Substitutions in a nanobody against Nodulation protein L

The target was Nodulation protein L: MPIKSEKQKMLSGELFNPSDSQLSDERNRTKKLCFQLNQTCPTKIELRRAIIQEIMQSESGGYIESPFNCDYGYNIKAGKNLYINHGCTILDGNQINIGDNCLIAPGVVIATVNHPHDPTIRATWLEYALPINIGNDVWIGANATICPGVTIGSNCIVAAGSLVNNDLPANTVCGGVPAKVLKNNPPQ

The starting nanobody, numbered sequentially along the chain, was: QVQLVESGGGLAKPGGSLRLSCVATGTISRILSMGWYRQAPGKDRELVAEILINGELIYADSVKGRFTISRDDAKNAVYLQMSDLKSEDTAVYYCNIRLVNIYGGVAGIEDYWGQGTRVTVSS

Computed backbone of the complex, before any changes:
């Protein structure tokens, strides 16, 4: 038997085959749950919460507006009081750690997945995935894109439409393409 | 820059025990995995044990049930408790830490290796 499964390679940041049957089955499970969530009436609060908890395989799933899509669900590790607004996509091939009291505005993309630079390797359909860390009390503005491997410090505000392709320090307001520090956001 | 220092190797008799330690120093962020590899003379380096970012432990079949990997985040350390040692465990043992790096807005991985600590099991 090989020493590492494709899931183990994915979690270790190695090149992995997303067509692996275990990974494909796990994504299909999550796609089915996301489809169910997105077809569930917004006023059925308890049912929606149960589906979100099943997607994330956690008692703490947060409050999520539809439409919502993610790859695996179980790699989304959220603290308390997470709010995700409409139209967000989370590609959680590796861990996405989100602290407490985070607000994710509409249309945000959070993606751990990358492809190799070499087009010959990319043609093999191999991928790698790098974790994302988001601190406490972070507000990510509408249509921002959070790239693989970045850390967003606590009490950071990411302006709408930003491309976050590098770390953002705690206690700042950041924005732009690529996102840069715009000013301090001092704690109270 | 990360530096890894292994210790705890040495000579053991079959059935004995050793505890390997690896302490990481420098700027340590975004750890993907921590692990132990070994290389016997004339053989390729092989994975012995690894701790993944989700806490999952991976062991080579040859050491399962005899070796235990653990970590101490406060000390930035990873350990390999080796029990019921066998002659085939004789090798140089290397600590590995895999980190995320970002160059020019593109994230990748970087592997750091220790210098190795020798384990010899002989009757």

All structures and outcomes here were computed, and none was measured in an experiment.

Round 1 made S33L in the nanobody's CDR1, where the serine had no lasting contact with the target. My guess from the prediction was that it strengthened binding. The leucine rested against target S12, probably because its longer side chain bridged a gap that serine could not. This design became the reference, the best so far and the base for further substitutions.

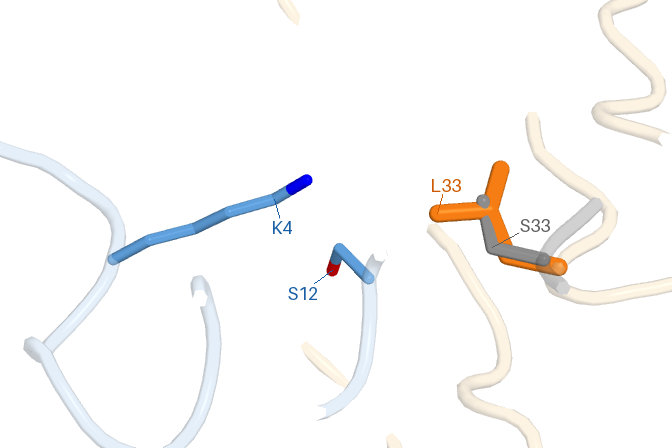
S33L near target K4 and S12, with the old side chain gray, the new one orange and target residues blue. Dashes in these pictures mark polar contacts in a single prediction; a bond that most other predictions lack is treated as absent in the text.

Round 2 tried E50D in CDR2, shortening a glutamate that formed a salt bridge with target K4. The modelled interface was plausibly as stable as before. Aspartate kept the bridge, suggesting that either acid could reach the flexible lysine. The reference kept E50.

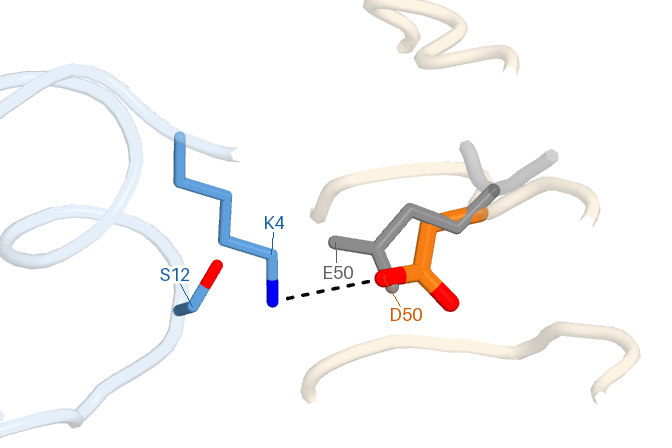
E50D beside target K4 and S12.

Round 3 combined L33F with I58L in CDR2. L33 had touched target S12, and I58 had lain against target K4 and Q8. In the prediction, the pair rendered the binder far less sticky, and it was dropped. L58 kept both partners, while F33 lost steady contact. The rigid ring may have fitted poorly where leucine sat, although neither substitution was tested alone.

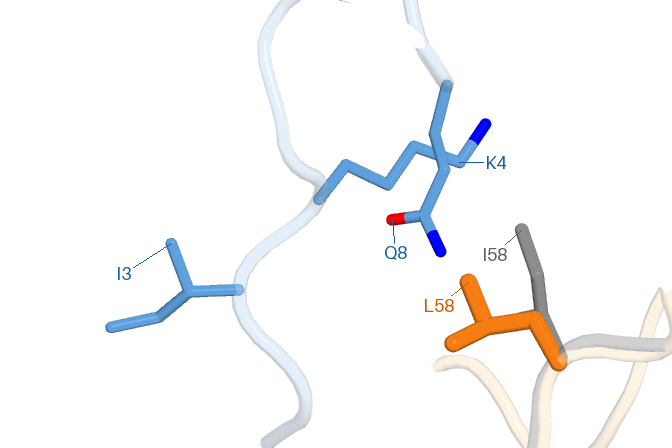
I58L beside target I3, K4 and Q8.

Round 4 made L99R and I109T in CDR3. L99 had no consistent target contact, and I109 only grazed target G13 and L130. Together they strengthened predicted binding, and both entered the reference. R99 still had no steady partner and T109 grazed the same residues, so the contacts did not explain the gain.

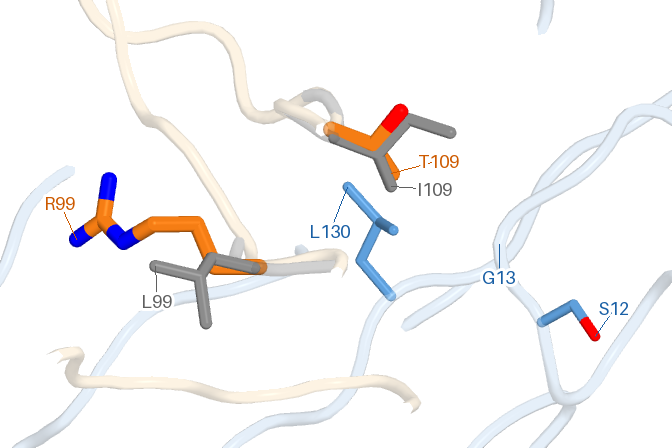
L99R and I109T with target S12, G13 and L130.

Round 5 paired N54L in CDR2 with V106A in CDR3. N54 had brushed target L11 and Q95, while V106 had rested on target H117. I guessed from the model that the pair greatly weakened binding, and neither was kept. L54 settled against target Q95, but A106 hardly reached H117. Binder I53 lost target Q95 and P131, binder L52 moved from target Q8 to L11, and binder L47 met target K4. Both this rearrangement and the smaller side chain at 106 could have contributed.

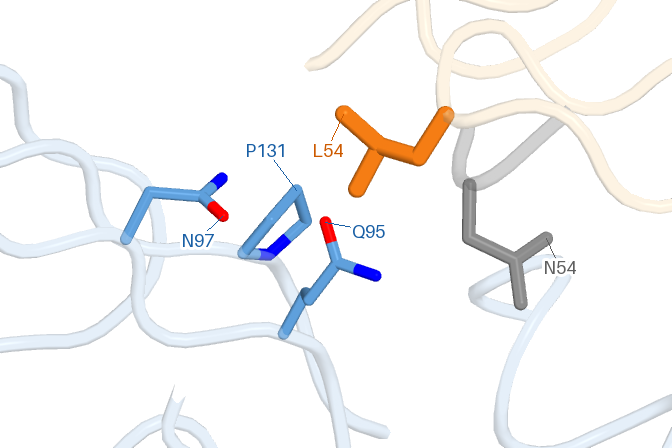
N54L with target Q95, N97 and P131, the old binder overlaid on the new pose.

Round 6 tried L52Q and I58L in CDR2. Both old residues had touched target Q8, and I58 also target K4. The computed interface was plausibly less stable, so the reference stood. Those contacts survived, and Q52 added a hydrogen bond to target S12. Binder L47 shifted from target I3 to P2, while binder I53 and N54 leaned on target L11. Perhaps the new bond did not repay the cost of stripping water from glutamine, though I58L could have shared the blame.

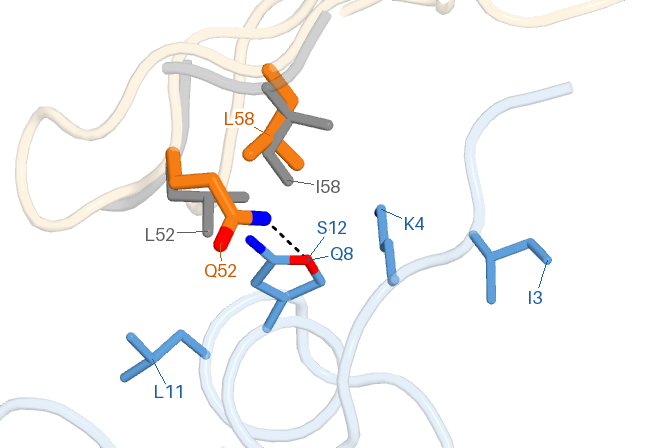
L52Q and I58L with target K4, Q8, L11 and S12.

Round 7 made R30K and M34V in CDR1. R30 had formed a salt bridge with target D167, and M34 had no steady target partner. As modelled, the pair made the binder stickier, and both were carried forward. K30 kept the bridge and added a hydrogen bond to the backbone of target G149, while V34 stayed out of contact. The extra bond was a plausible reason, but an indirect effect of V34 could not be excluded.

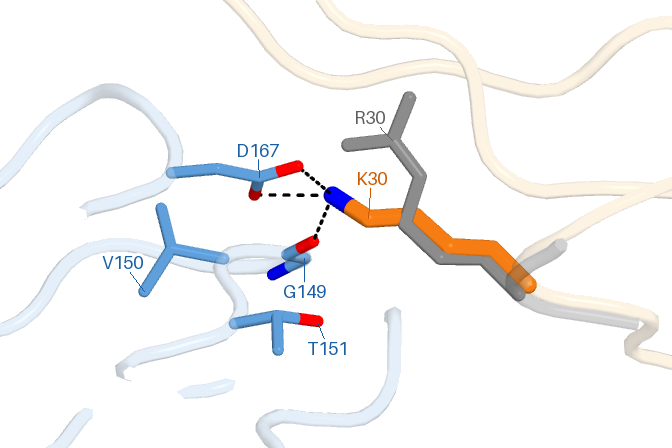
R30K with target G149, V150, T151 and D167.

Round 8 combined I58V and V106I, at positions that had contacted target K4 and Q8, and target H117, respectively. They left predicted binding about the same and were not adopted. V58 held Q8 but lost K4, I106 stayed on H117, and binder E56 gained packing against target Q8. These looked like minor adjustments among similar branched side chains.

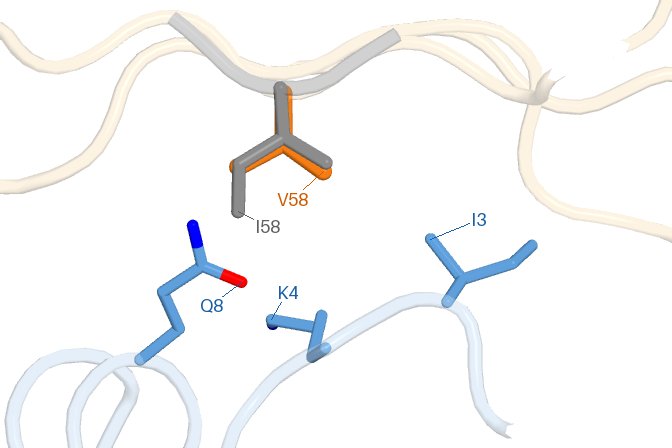
I58V beside target I3, K4 and Q8.

Round 9 tried K30N with E56V in CDR2. K30 had bonded to target D167 and the G149 backbone, and E56 had hydrogen-bonded to target Q8. My reading of the prediction was that binding became much weaker, so the reference stayed. N30 merely brushed target E14, V56 had no steady contact, and binder L47 lost target I3. Removing polar anchors from two loops probably let the binder shift, though their separate costs were unknown.

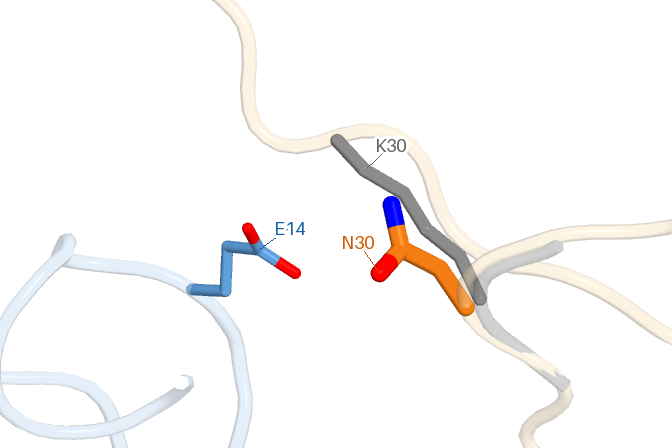
K30N with target E14, the old binder overlaid on the new pose.

Round 10 took I58V alone, trimming the isoleucine that lay against target K4 and Q8. The predicted interface seemed about as stable as before, and I58 remained. Valine again kept only Q8, while binder E50 and E56 gained packing against target K4 and Q8, respectively. The contact between position 58 and K4 appeared dispensable, perhaps because these neighbours compensated.

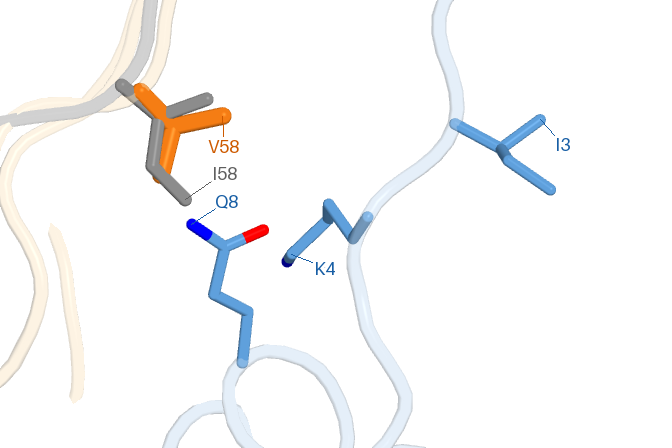
I58V alone, with target I3, K4 and Q8.

Round 11 paired L33I with I58Y, changing the residues that met target S12, and target K4 and Q8. The modelled binder came out far less sticky, and both were discarded. I33 still touched S12, and Y58 touched only Q8. Binder E50 gained a hydrogen bond to target Q8, but binder L52 and E56 both lost their hold on it. The bulky tyrosine may have disturbed this cluster, although isoleucine's different branching at 33 could also have mattered.

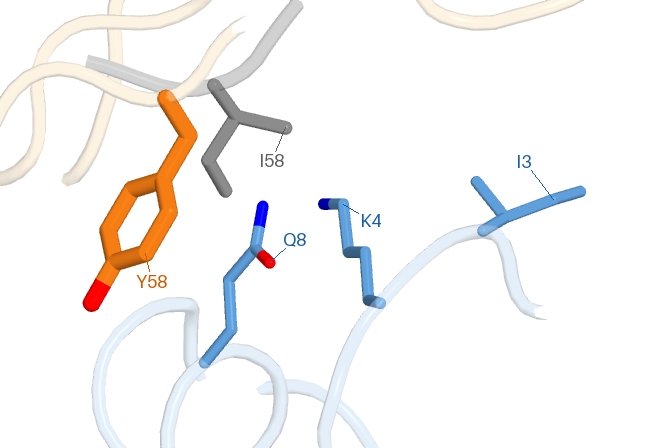
I58Y beside target I3, K4 and Q8.

Round 12 made E56R along with G105F in CDR3. E56 had hydrogen-bonded to target Q8, and G105 had scarcely reached target N165. The pair sharply weakened computed binding and was dropped. F105 lay against target N165 and N166, but R56 lost the hydrogen bond and put a positive charge near target K7. That loss and the repulsion plausibly outweighed anything the ring offered.

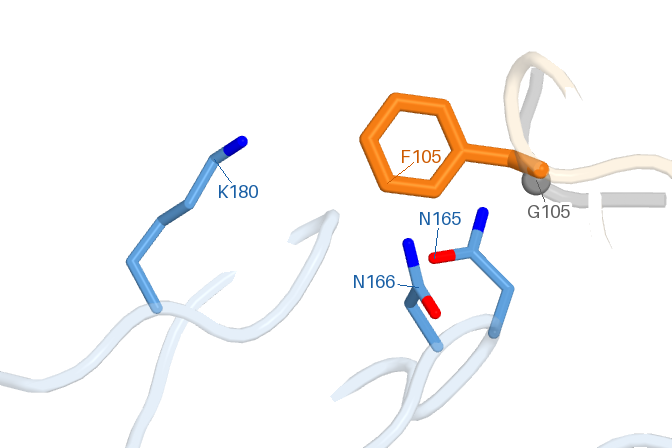
G105F with target N165, N166 and K180.

Round 13 tried L52N, replacing the leucine that rested on target Q8. Going by the model, I guessed that it weakened binding, and L52 stayed. N52 only skimmed target L11, binder I58 lost target K4, and binder N54 gained a hydrogen bond to target Q95. Together with round 6, this suggested that position 52 preferred a hydrophobic side chain to an amide. Even a polar partner such as glutamine has methylene groups for leucine to cover.

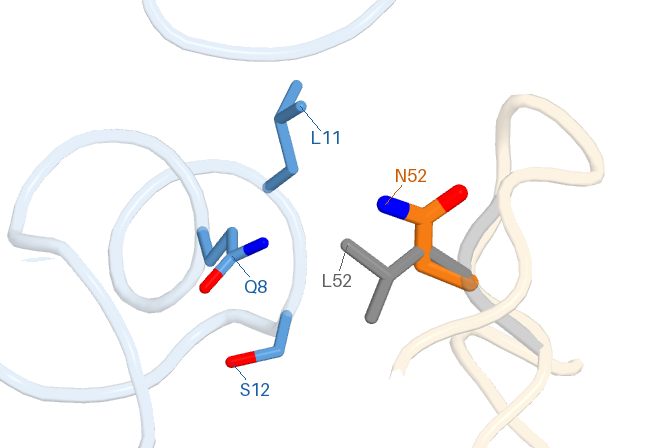
L52N with target Q8, L11 and S12.

Round 14 combined I53Y in CDR2 with I102N in CDR3. I53 had sat against target Q95 and P131, and I102 against target V150 and N166. The resulting interface was predicted to be less stable, and the reference stood. Y53 kept its partners, packed against target N94, and hydrogen-bonded to N94 and the Q95 backbone. N102 traded its packing for a hydrogen bond to the target G149 backbone, and binder V100 lost target P131. The added bonds apparently failed to make up for lost hydrophobic contact.

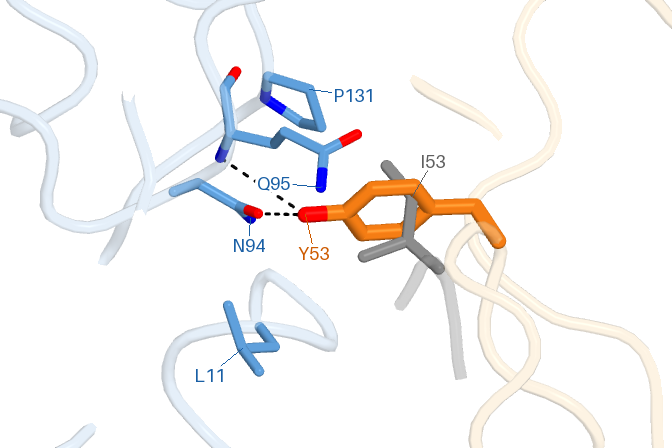
I53Y with target L11, N94, Q95 and P131.

Round 15 made L32I in CDR1 and I102L. L32 had touched target P131, and I102 target V150 and N166. In the prediction, the binder was neither more nor less sticky, so neither was kept. The old contacts remained, with I32 adding target S12 and L102 adding target G149. Both sites seemed to tolerate a reshaped hydrophobic side chain of the same size.

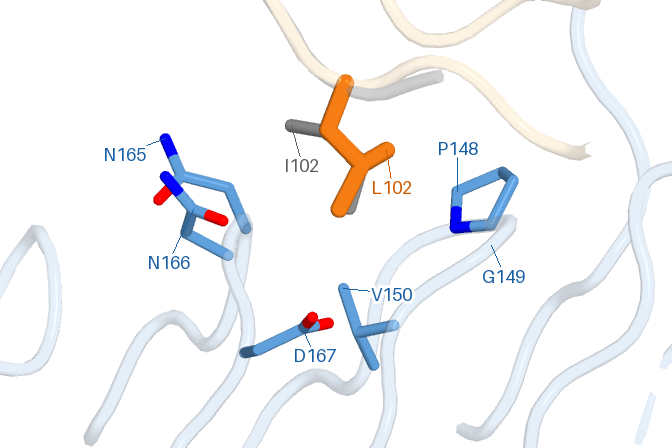
I102L with target G149, V150, N166 and their neighbours.

Round 16 isolated V106I, enlarging the valine that lay on target H117. It left expected binding essentially unchanged, and V106 stayed. Isoleucine met the same histidine, and its extra carbon apparently found nothing more to grip.

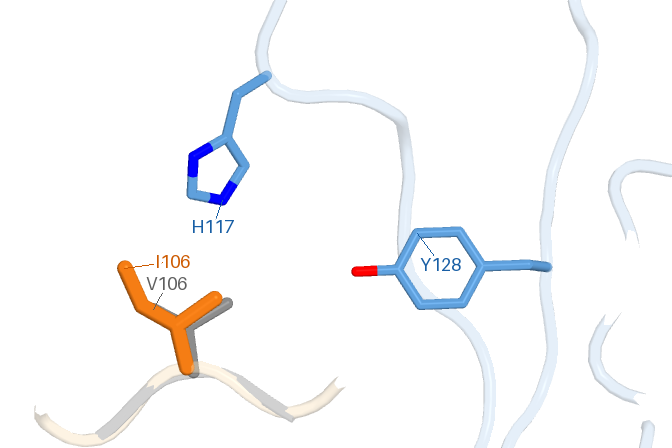
V106I with target H117 and Y128.

Round 17 paired N54H with G105D. N54 had lightly touched target L11 and Q95, as G105 had target N165. My guess from the computation was that the pair weakened binding, and it was set aside. H54 rested on target L11 and D105 hydrogen-bonded to target N165, so the contacts alone did not explain the decline. Partly burying a charge was one possible cost.

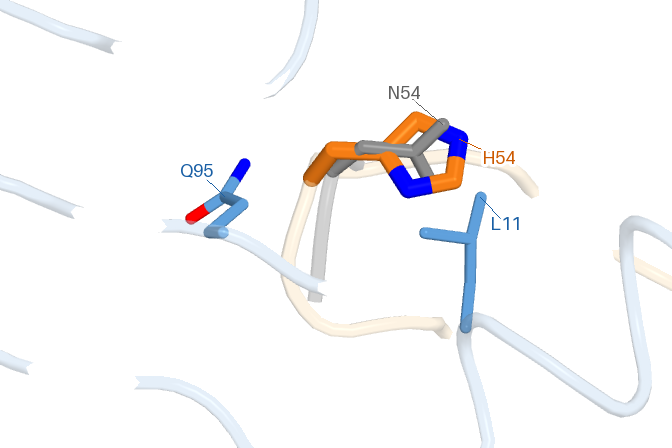
N54H with target L11 and Q95.

Round 18 tried G105N on the glycine that grazed target N165. The modelled interface was plausibly as stable as the reference, which stayed in place. N105 lay against N165 and hydrogen-bonded to target N166. On a polar patch like this, the new contacts may simply have replaced equally good ones with water.

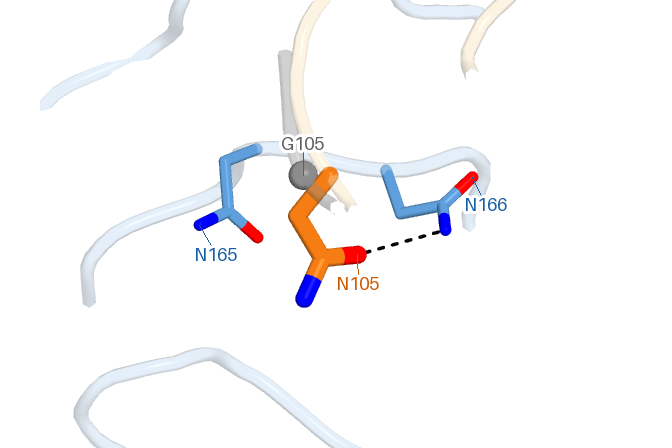
G105N with target N165 and N166.

The best design overall was the reference from round 7, carrying R30K, S33L, M34V, L99R and I109T. It was predicted to bind far better than the start, and its interface was modelled with confidence. Its sequence was: QVQLVESGGGLAKPGGSLRLSCVATGTISKILLVGWYRQAPGKDRELVAEILINGELIYADSVKGRFTISRDDAKNAVYLQMSDLKSEDTAVYYCNIRRVNIYGGVAGTEDYWGQGTRVTVSS

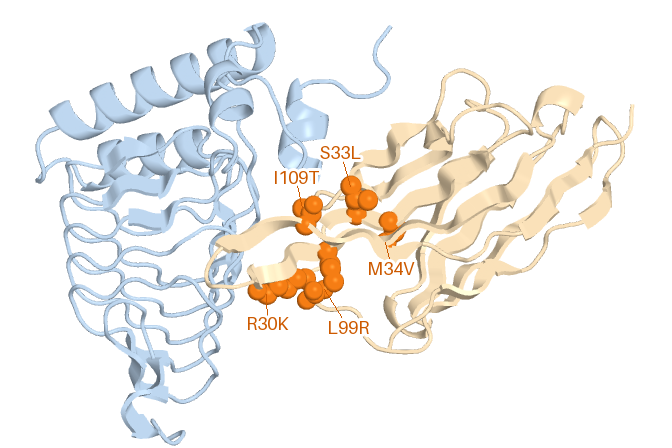
The final complex, with the target pale blue, the binder pale orange and side chains that differ from the start as orange spheres.

The predictions favored a binder with a few polar anchors among medium-sized aliphatic side chains. The anchors were K30 for target D167 and the G149 backbone, either acid at 50 for target K4, and E56 for target Q8. Binder R98, bonded to target E14 and the S12 backbone, and A107, with its backbone bond to target Y128, also belonged to the interface but were never varied.

For packing, the predictions favored leucine at 33 against target S12, the only gain traced to a single substitution, and leucine at 52 against target Q8. Isoleucine or valine served at 58 against target Q8 and at 106 against target H117. Leucine or isoleucine served at 32 against target P131 and at 102 against target V150 and N166. Binder I53 and V100 also covered target P131, and the binder's framework residue L47 met target I3.

The predictions disfavored an amide at 52. With less certainty, because these substitutions came in pairs, they also disfavored aromatic rings at 33 or 58, losing the positive charge at 30, valine or arginine at 56, asparagine at 102, alanine at 106 and larger residues at 54. Extra contacts at 105 brought no predicted gain, and new hydrogen bonds were generally a poor trade for packing already in place.